# Minibinder substitutions against lipoprotein LpqN

The target was lipoprotein LpqN from Pseudoclavibacter.

Target sequence: MSGDQVRRLTLPSGDFPAFPQISIDVPAGWEPLQWAGSVLGARHLVATNGFNPNVLVTIERWPGTISHEDALTVLRQRITQGGGKERSAESSAEGQPSHYVESTQQDPRLGGLEVRSKMVVLHRGPVTEIVTAVGTSTAAQSAHIGKDIAAIVRGLQVEVAS

Starting binder sequence: GMSAADRAIVERALRAYDAMYMRMLTGAASGDDPVAAMGRFYSRRELEDLRRLARRALRVRGLPAVARFRLFRFLRFLDYFLENS

The two are predicted to dock like this:
Amino acid sequence: MSGDQVRRLTLPSGDFPAFPQISIDVPAGWEPLQWAGSVLGARHLVATNGFNPNVLVTIERWPGTISHEDALTVLRQRITQGGGKERSAESSAEGQPSHYVESTQQDPRLGGLEVRSKMVVLHRGPVTEIVTAVGTSTAAQSAHIGKDIAAIVRGLQVEVAS
Amino acid sequence: GMSAADRAIVERALRAYDAMYMRMLTGAASGDDPVAAMGRFYSRRELEDLRRLARRALRVRGLPAVARFRLFRFLRFLDYFLENS
Repeated sequence: MSGDQVRRLTLPSGDFPAFPQISIDVPAGWEPLQWAGSVLGARHLVATNGFNPNVLVTIERWPGTISHEDALTVLRQRITQGGGKERSAESSAEGQPSHYVESTQQDPRLGGLEVRSKMVVLHRGPVTEIVTAVGTSTAAQSAHIGKDIAAIVRGLQVEVAS
Repeated sequence: GMSAADRAIVERALRAYDAMYMRMLTGAASGDDPVAAMGRFYSRRELEDLRRLARRALRVRGLPAVARFRLFRFLRFLDYFLENS
């Protein structure tokens, strides 16, 4: 501190871009959900066995450029390391490139879970920004609202201000 | 670069982070307390062991920047769950 001038580092700035605007569209019967590690979330109001189906959105910033292939590899590794099994994956290069993955997971109390993930990868100056929506229900719940969860997850929109 | 032993430590820590990350995102049961939800997967002792592993991994020389950022975020989650359990 002695003799040195203080410099202000700011968010937003060229080195630290503004966070994107992030949205999901939820049907009637869903409410906002706050959850550790997420920046946006919603839960279905009707629980089964004490579990509310939900969609949670995360944002990560990684230094430098992370390819879409590497980002998808990380998502797949997270699914496997979380005790899940991938059922399908699709990627879209149209408009905003994204990756959509369906998987299963086992929960010690709830049994089989159906998991739907959409990942958007943005190259933002000095960082790569990864925005991921993860929708979860039990297998039984998925029979009734699985299409709604898939639509919410696929409807993730990430908008960058110019 | 990193020795084989150091790489194994870093890789073990990153795999543990990936597991916790995915469990956290899928364990949002009924809007219950996140700490209680994670207790289905981790004891306090396991969280403390993971914190030691992550701290050890962060001290590895030659750690790639991406790995360092992931491990730092891992420590933030571990500290959160340990402080609130």

All structures and binding effects described here were predicted by computation, and none was measured in a laboratory.

## 1. Y21A and R73E

Binder Tyr21, in helix 1, hydrogen-bonded to target Thr58 and lay against target Glu60 and Arg78, while binder Arg73, in helix 4, only grazed target Ile59 and Glu60. Together, the Y21A and R73E substitutions were predicted to reduce affinity for the target.

The variant could not be placed reliably, and the starting design remained the parent. Losing the tyrosine ring and hydroxyl was a plausible cause, as was putting an acid near target Glu60, but the two effects could not be separated.

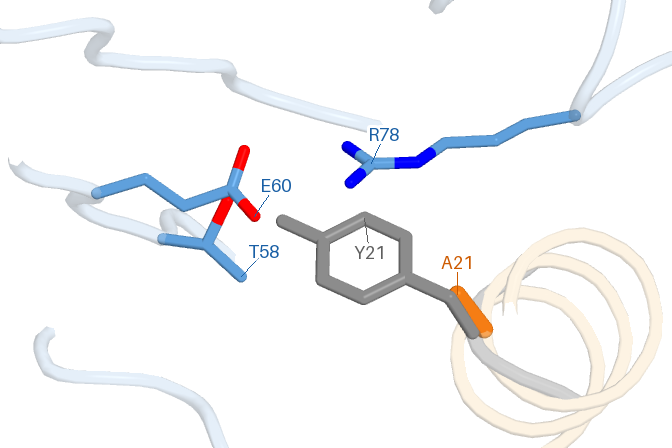
Y21A overlaid on the parent's pose, with the old side chain in gray, the new one in orange and target Thr58, Glu60 and Arg78 in blue. Only one of the repeated predictions is pictured each time, with dashes for its possible hydrogen bonds; the discussion ignores those that don't recur across predictions.

## 2. G31S

Gly31, in the binder loop after helix 1, made only glancing contact with target Arg43 and Asn52. G31S made predicted binding weaker.

No dependable bound structure emerged, and the substitution was dropped. The glycine's sparse contacts did not explain the loss.

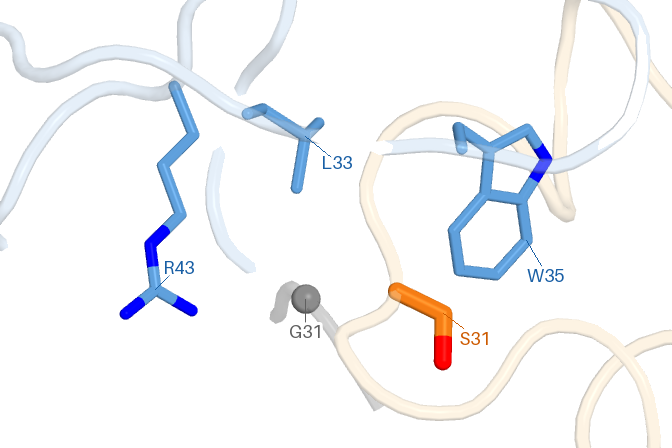
G31S overlaid on the parent's pose, with target Leu33, Trp35 and Arg43.

## 3. S30I

Ser30, in the same binder loop, rested against target Phe51. The computed effect of S30I was unfavorable for binding.

The variant's position on the target was uncertain, and serine was kept. Although isoleucine can pair well with an aromatic ring, this loop site may have needed something smaller or more polar.

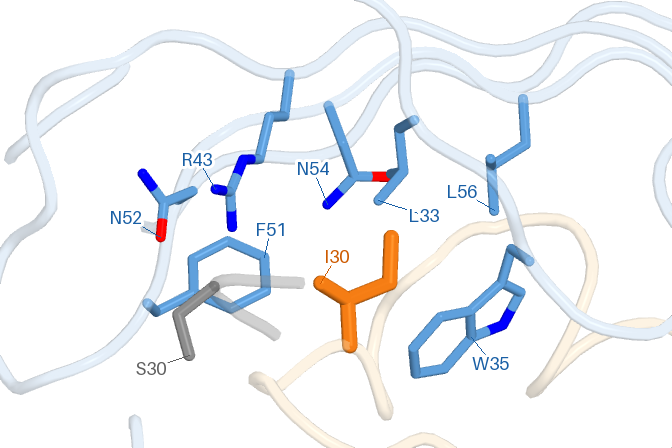
S30I overlaid on the parent's pose, with target residues including Trp35, Phe51 and Asn52.

## 4. R40E

Arg40, in binder helix 2, formed a salt bridge with target Asp107 and lay alongside target Arg109. The R40E substitution was predicted to reduce affinity.

Its new contacts could not be assigned with confidence, and the parent was unchanged. Reversing the charge probably turned attraction to target Asp107 into repulsion, which the neighboring target arginine apparently did not offset.

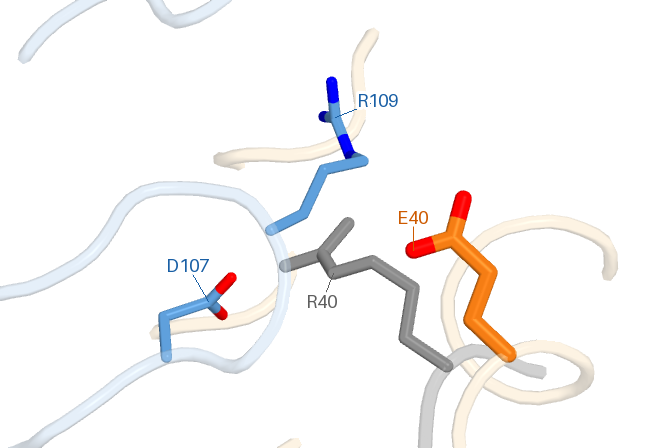
R40E with target Asp107 and Arg109.

## 5. F69L

Phe69, in binder helix 4, sat against target Pro63. F69L made modelled binding weaker.

The variant had no well-defined placement and was set aside. Aromatic rings often stack well on proline, so leucine may have preserved the hydrophobic character while losing a useful flat face.

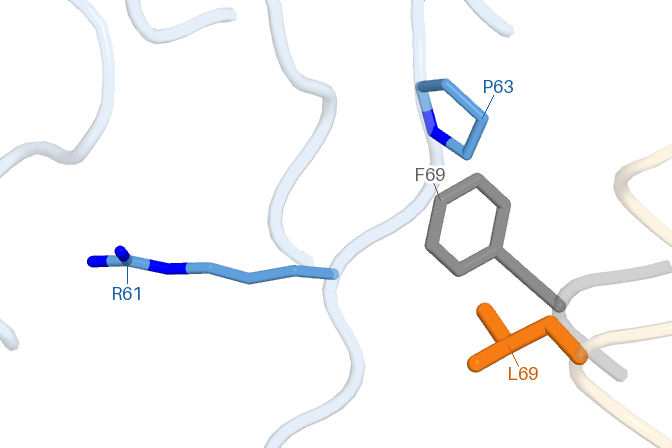
F69L with target Arg61 and Pro63.

## 6. S30Y

This step put tyrosine in place of binder Ser30, the loop residue touching target Phe51. For S30Y, the predicted effect on binding was unfavorable.

The bound arrangement was again uncertain, and serine stayed. With both a branched aliphatic residue and an aromatic one disfavored, limited room was a reasonable inference.

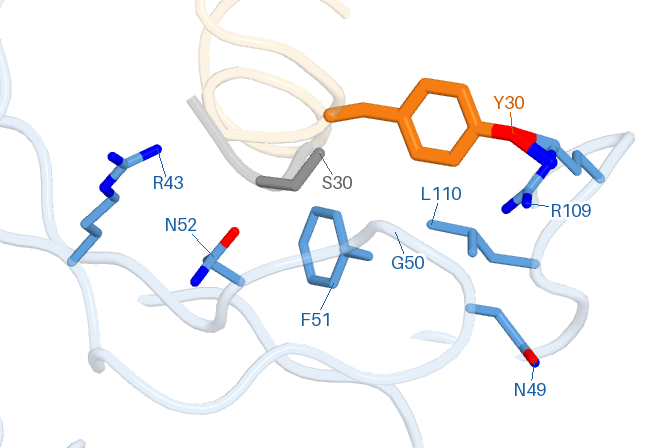
S30Y with target residues including Phe51, Asn52 and Arg109.

## 7. A29G

Ala29, just past the end of binder helix 1, also leaned on target Phe51. The A29G substitution was predicted to enhance affinity for the target, and this variant became the parent.

Gly29 traded that packing for a backbone-to-backbone hydrogen bond with target Asn52. Removing the methyl group probably let the binder's main chain come closer to the target loop, or turn in a way that alanine disfavors.

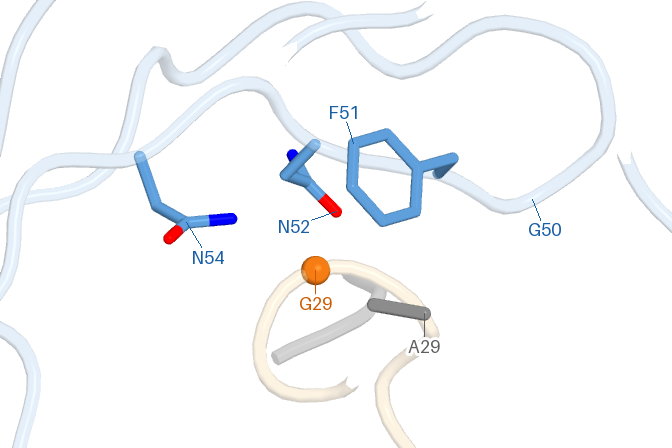
A29G with target Gly50, Phe51, Asn52 and Asn54.

## 8. A28S

In the new parent, Ala28 at the end of binder helix 1 nestled against target Trp35 and Leu56. A28S made predicted binding weaker and was not carried forward.

Ser28 still touched target Trp35 and gained a hydrogen bond to target Asn54, but no longer met Leu56. Binder Tyr21 also lost its packing against target Thr58. The added bond probably did not repay the cost of putting a hydroxyl into a hydrophobic contact.

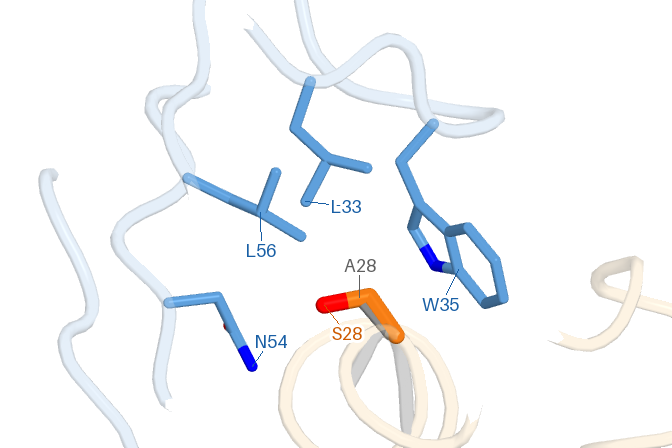
A28S with target Leu33, Trp35, Asn54 and Leu56.

## 9. F69Y

Binder Phe69 contacted target Arg61 and Pro63 in this parent. The computed effect of F69Y was strongly favorable for binding, and the substitution joined A29G in the parent.

Tyr69 kept both contacts and also reached target Trp62. Elsewhere, binder Arg70 gained packing against target Val74, while binder Arg40 came near the like-charged target Arg109. Tyrosine retained the aromatic face that leucine had lacked and may have seated helix 4 better along the target strand. No hydrogen bond was seen for its hydroxyl, so the contacts only partly explained the size of the gain.

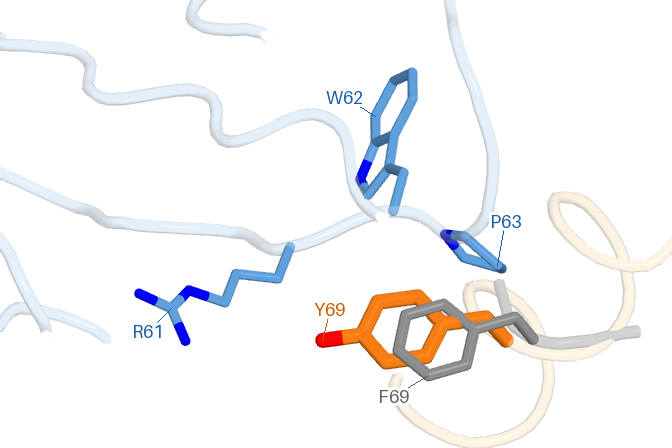
F69Y with target Arg61, Trp62 and Pro63.

## 10. M24L and G27S

In binder helix 1, Met24 made a backbone hydrogen bond to target Trp35 and lay against target Ala36, while Gly27 only brushed Trp35. The combined M24L and G27S substitutions were predicted to enhance affinity, and both entered the parent.

Leu24 kept the hydrogen bond and shifted its packing from target Ala36 to Trp35. Ser27 remained marginal to the interface, and binder Ser30 lost a hydrogen bond to target Arg109. Leucine may have fitted the tryptophan better, or replacing glycine may have steadied the helix, but neither substitution was tested alone.

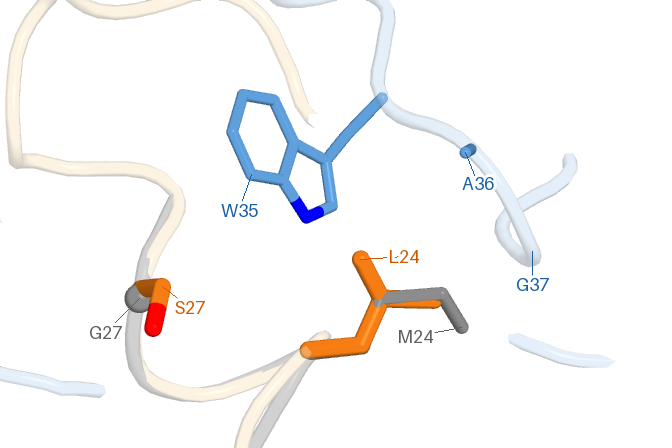
M24L and G27S with target Trp35, Ala36 and Gly37.

## 11. R73Y

Arg73, in binder helix 4, scarcely reached target Ile59 and Glu60. R73Y made predicted binding essentially no different, so the parent was retained.

Tyr73 settled against target Glu60 and hydrogen-bonded to the backbone of target Arg61. Binder Tyr17 gained a hydrogen bond to target Glu60, and binder Tyr21 and Leu25 gained packing against target Thr58 and Leu56, respectively. Binder Arg40 was no longer close to the charge of target Arg109. However, binder Ala28 lost target Leu56 and binder Tyr69 lost target Trp62, so gains and losses may have cancelled.

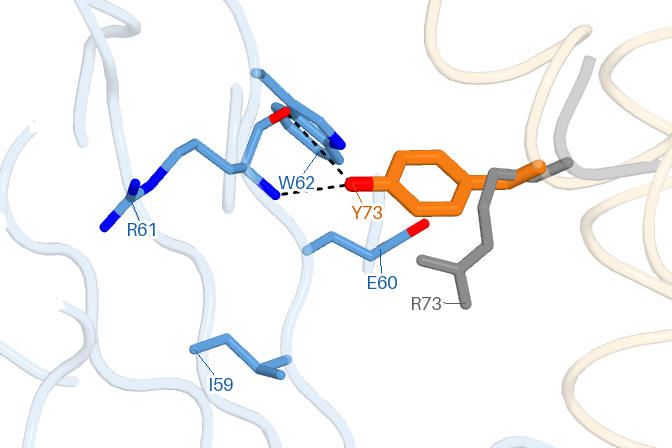
R73Y with target Ile59, Glu60, Arg61 and Trp62.

## 12. R73H

Histidine next replaced binder Arg73, with its faint contacts to target Ile59 and Glu60. The modelled effect of R73H was about neutral for binding, and arginine stayed.

His73 had no persistent contact with the target, although binder Arg40 gained packing against target Arg109. The similar results for arginine, tyrosine and histidine suggested that this position did not need a positive charge.

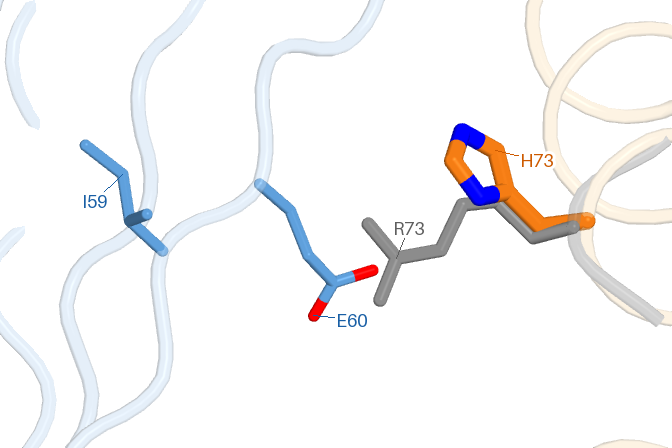
R73H with target Ile59 and Glu60.

## 13. R15M

Arg15, in binder helix 1, lay against Gln81 on a target helix. The R15M substitution was predicted to be roughly neutral with respect to affinity and was not adopted.

Met15 made the same contact. The interaction probably depended on a long, flexible side chain, which both residues offered, more than on charge.

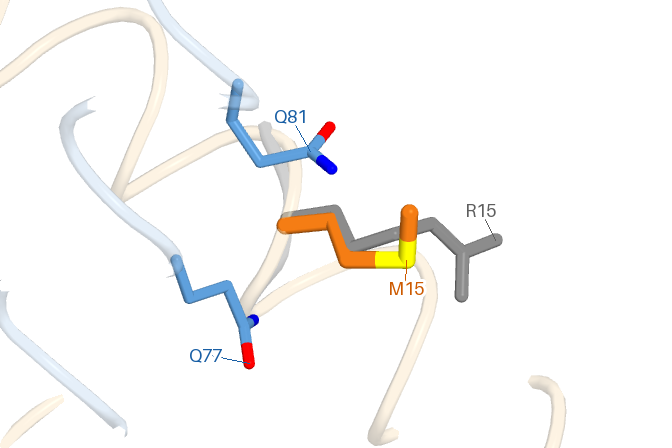
R15M with target Gln77 and Gln81.

## 14. G29V

Gly29 linked the binder loop to target Asn52 through a hydrogen bond between their backbones. G29V made predicted binding much weaker, and glycine was kept.

Val29 lost that bond and only skimmed target Trp35, Gly50, Phe51 and Arg109. Binder Ala28 came away from target Leu56, and new packing of binder Tyr21 on target Thr58 and binder Leu25 on target Leu56 did not compensate. Valine branches right beside the backbone and probably obstructed the close approach available to glycine.

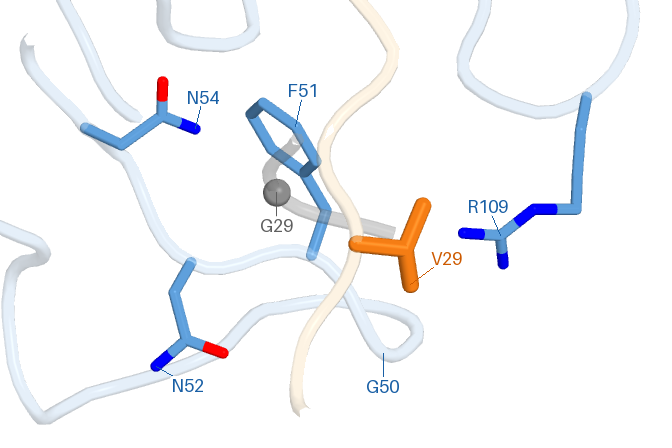
G29V with target Gly50, Phe51, Asn52, Asn54 and Arg109.

## 15. G29H

This step substituted histidine for binder Gly29, the backbone partner of target Asn52. For G29H, the computed effect on binding was unfavorable, leaving the parent unchanged.

His29 rested against target Phe51 and Leu110 but lacked the backbone bond, and the contacts of binder Tyr21, Leu25 and Ala28 shifted as they had with valine. Histidine's own packing may have softened the loss, yet every side chain tried here fared worse than glycine.

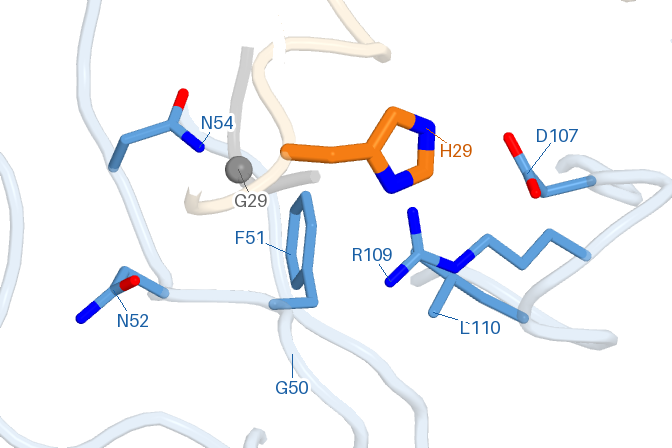
G29H with target residues including Phe51, Asn52 and Leu110.

## 16. G31T

Gly31 in the binder loop now made only a light contact with target Gly50. The G31T substitution was predicted to be about neutral for affinity and was not carried forward.

Thr31 just grazed target Trp35, and binder Asp32 gained a salt bridge with target Arg43, with no clear net benefit. Serine had been disfavored here in a different parent, so the surrounding loop may have mattered, but the contacts did not settle this.

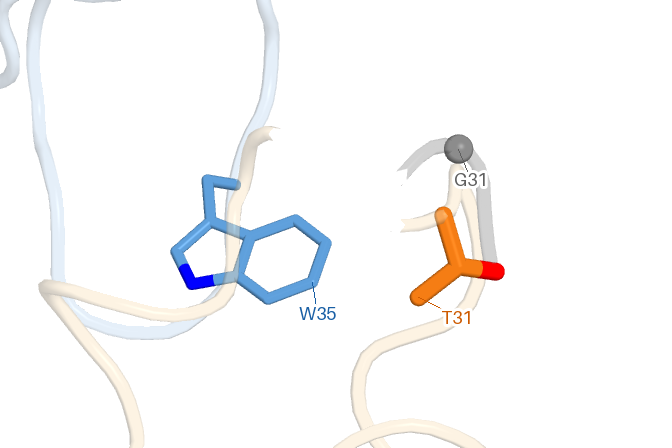
G31T with target Trp35.

## Final design and what the predictions favored

The best design was the parent from step 10, carrying M24L, G27S, A29G and F69Y. It was predicted to bind far better than the starting design, and its interface was modelled with confidence.

Final binder sequence: GMSAADRAIVERALRAYDAMYMRLLTSAGSGDDPVAAMGRFYSRRELEDLRRLARRALRVRGLPAVARYRLFRFLRFLDYFLENS

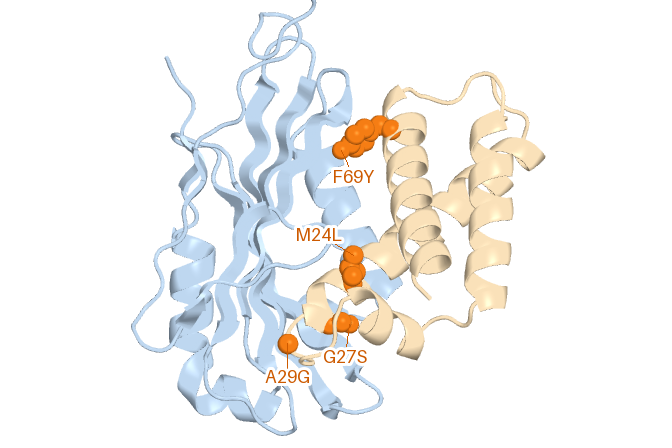
The final complex, with the target in pale blue, the binder in pale orange and the side chains that differ from the start as orange spheres.

The predictions favored a binder whose helix 1 carried much of the interface. Binder Tyr21 and Thr26 hydrogen-bonded to target Thr58 and Gln105, respectively, binder Asp18 formed a salt bridge with target Arg78, and binder Met22 and Leu25 supplied nonpolar packing, although none of these was varied alone. Around target Trp35, the preferred binder had a small nonpolar Ala28, with Leu24 and Ser27 supported as a pair.

In the binder loop, the predictions favored glycine at position 29, bonding to the backbone of target Asn52, and a small serine at position 30. On helix 4 they favored an aromatic residue at position 69, best of all tyrosine, against target Arg61, Trp62 and Pro63. Binder positions 15 and 73 tolerated the single substitutions tried, while replacing Gly31 offered no gain.

The binder changes to avoid, according to the predictions, were a side chain at position 29, bulk at 30, a hydroxyl at 28, leucine at 69, an acid at 40, and Y21A combined with R73E.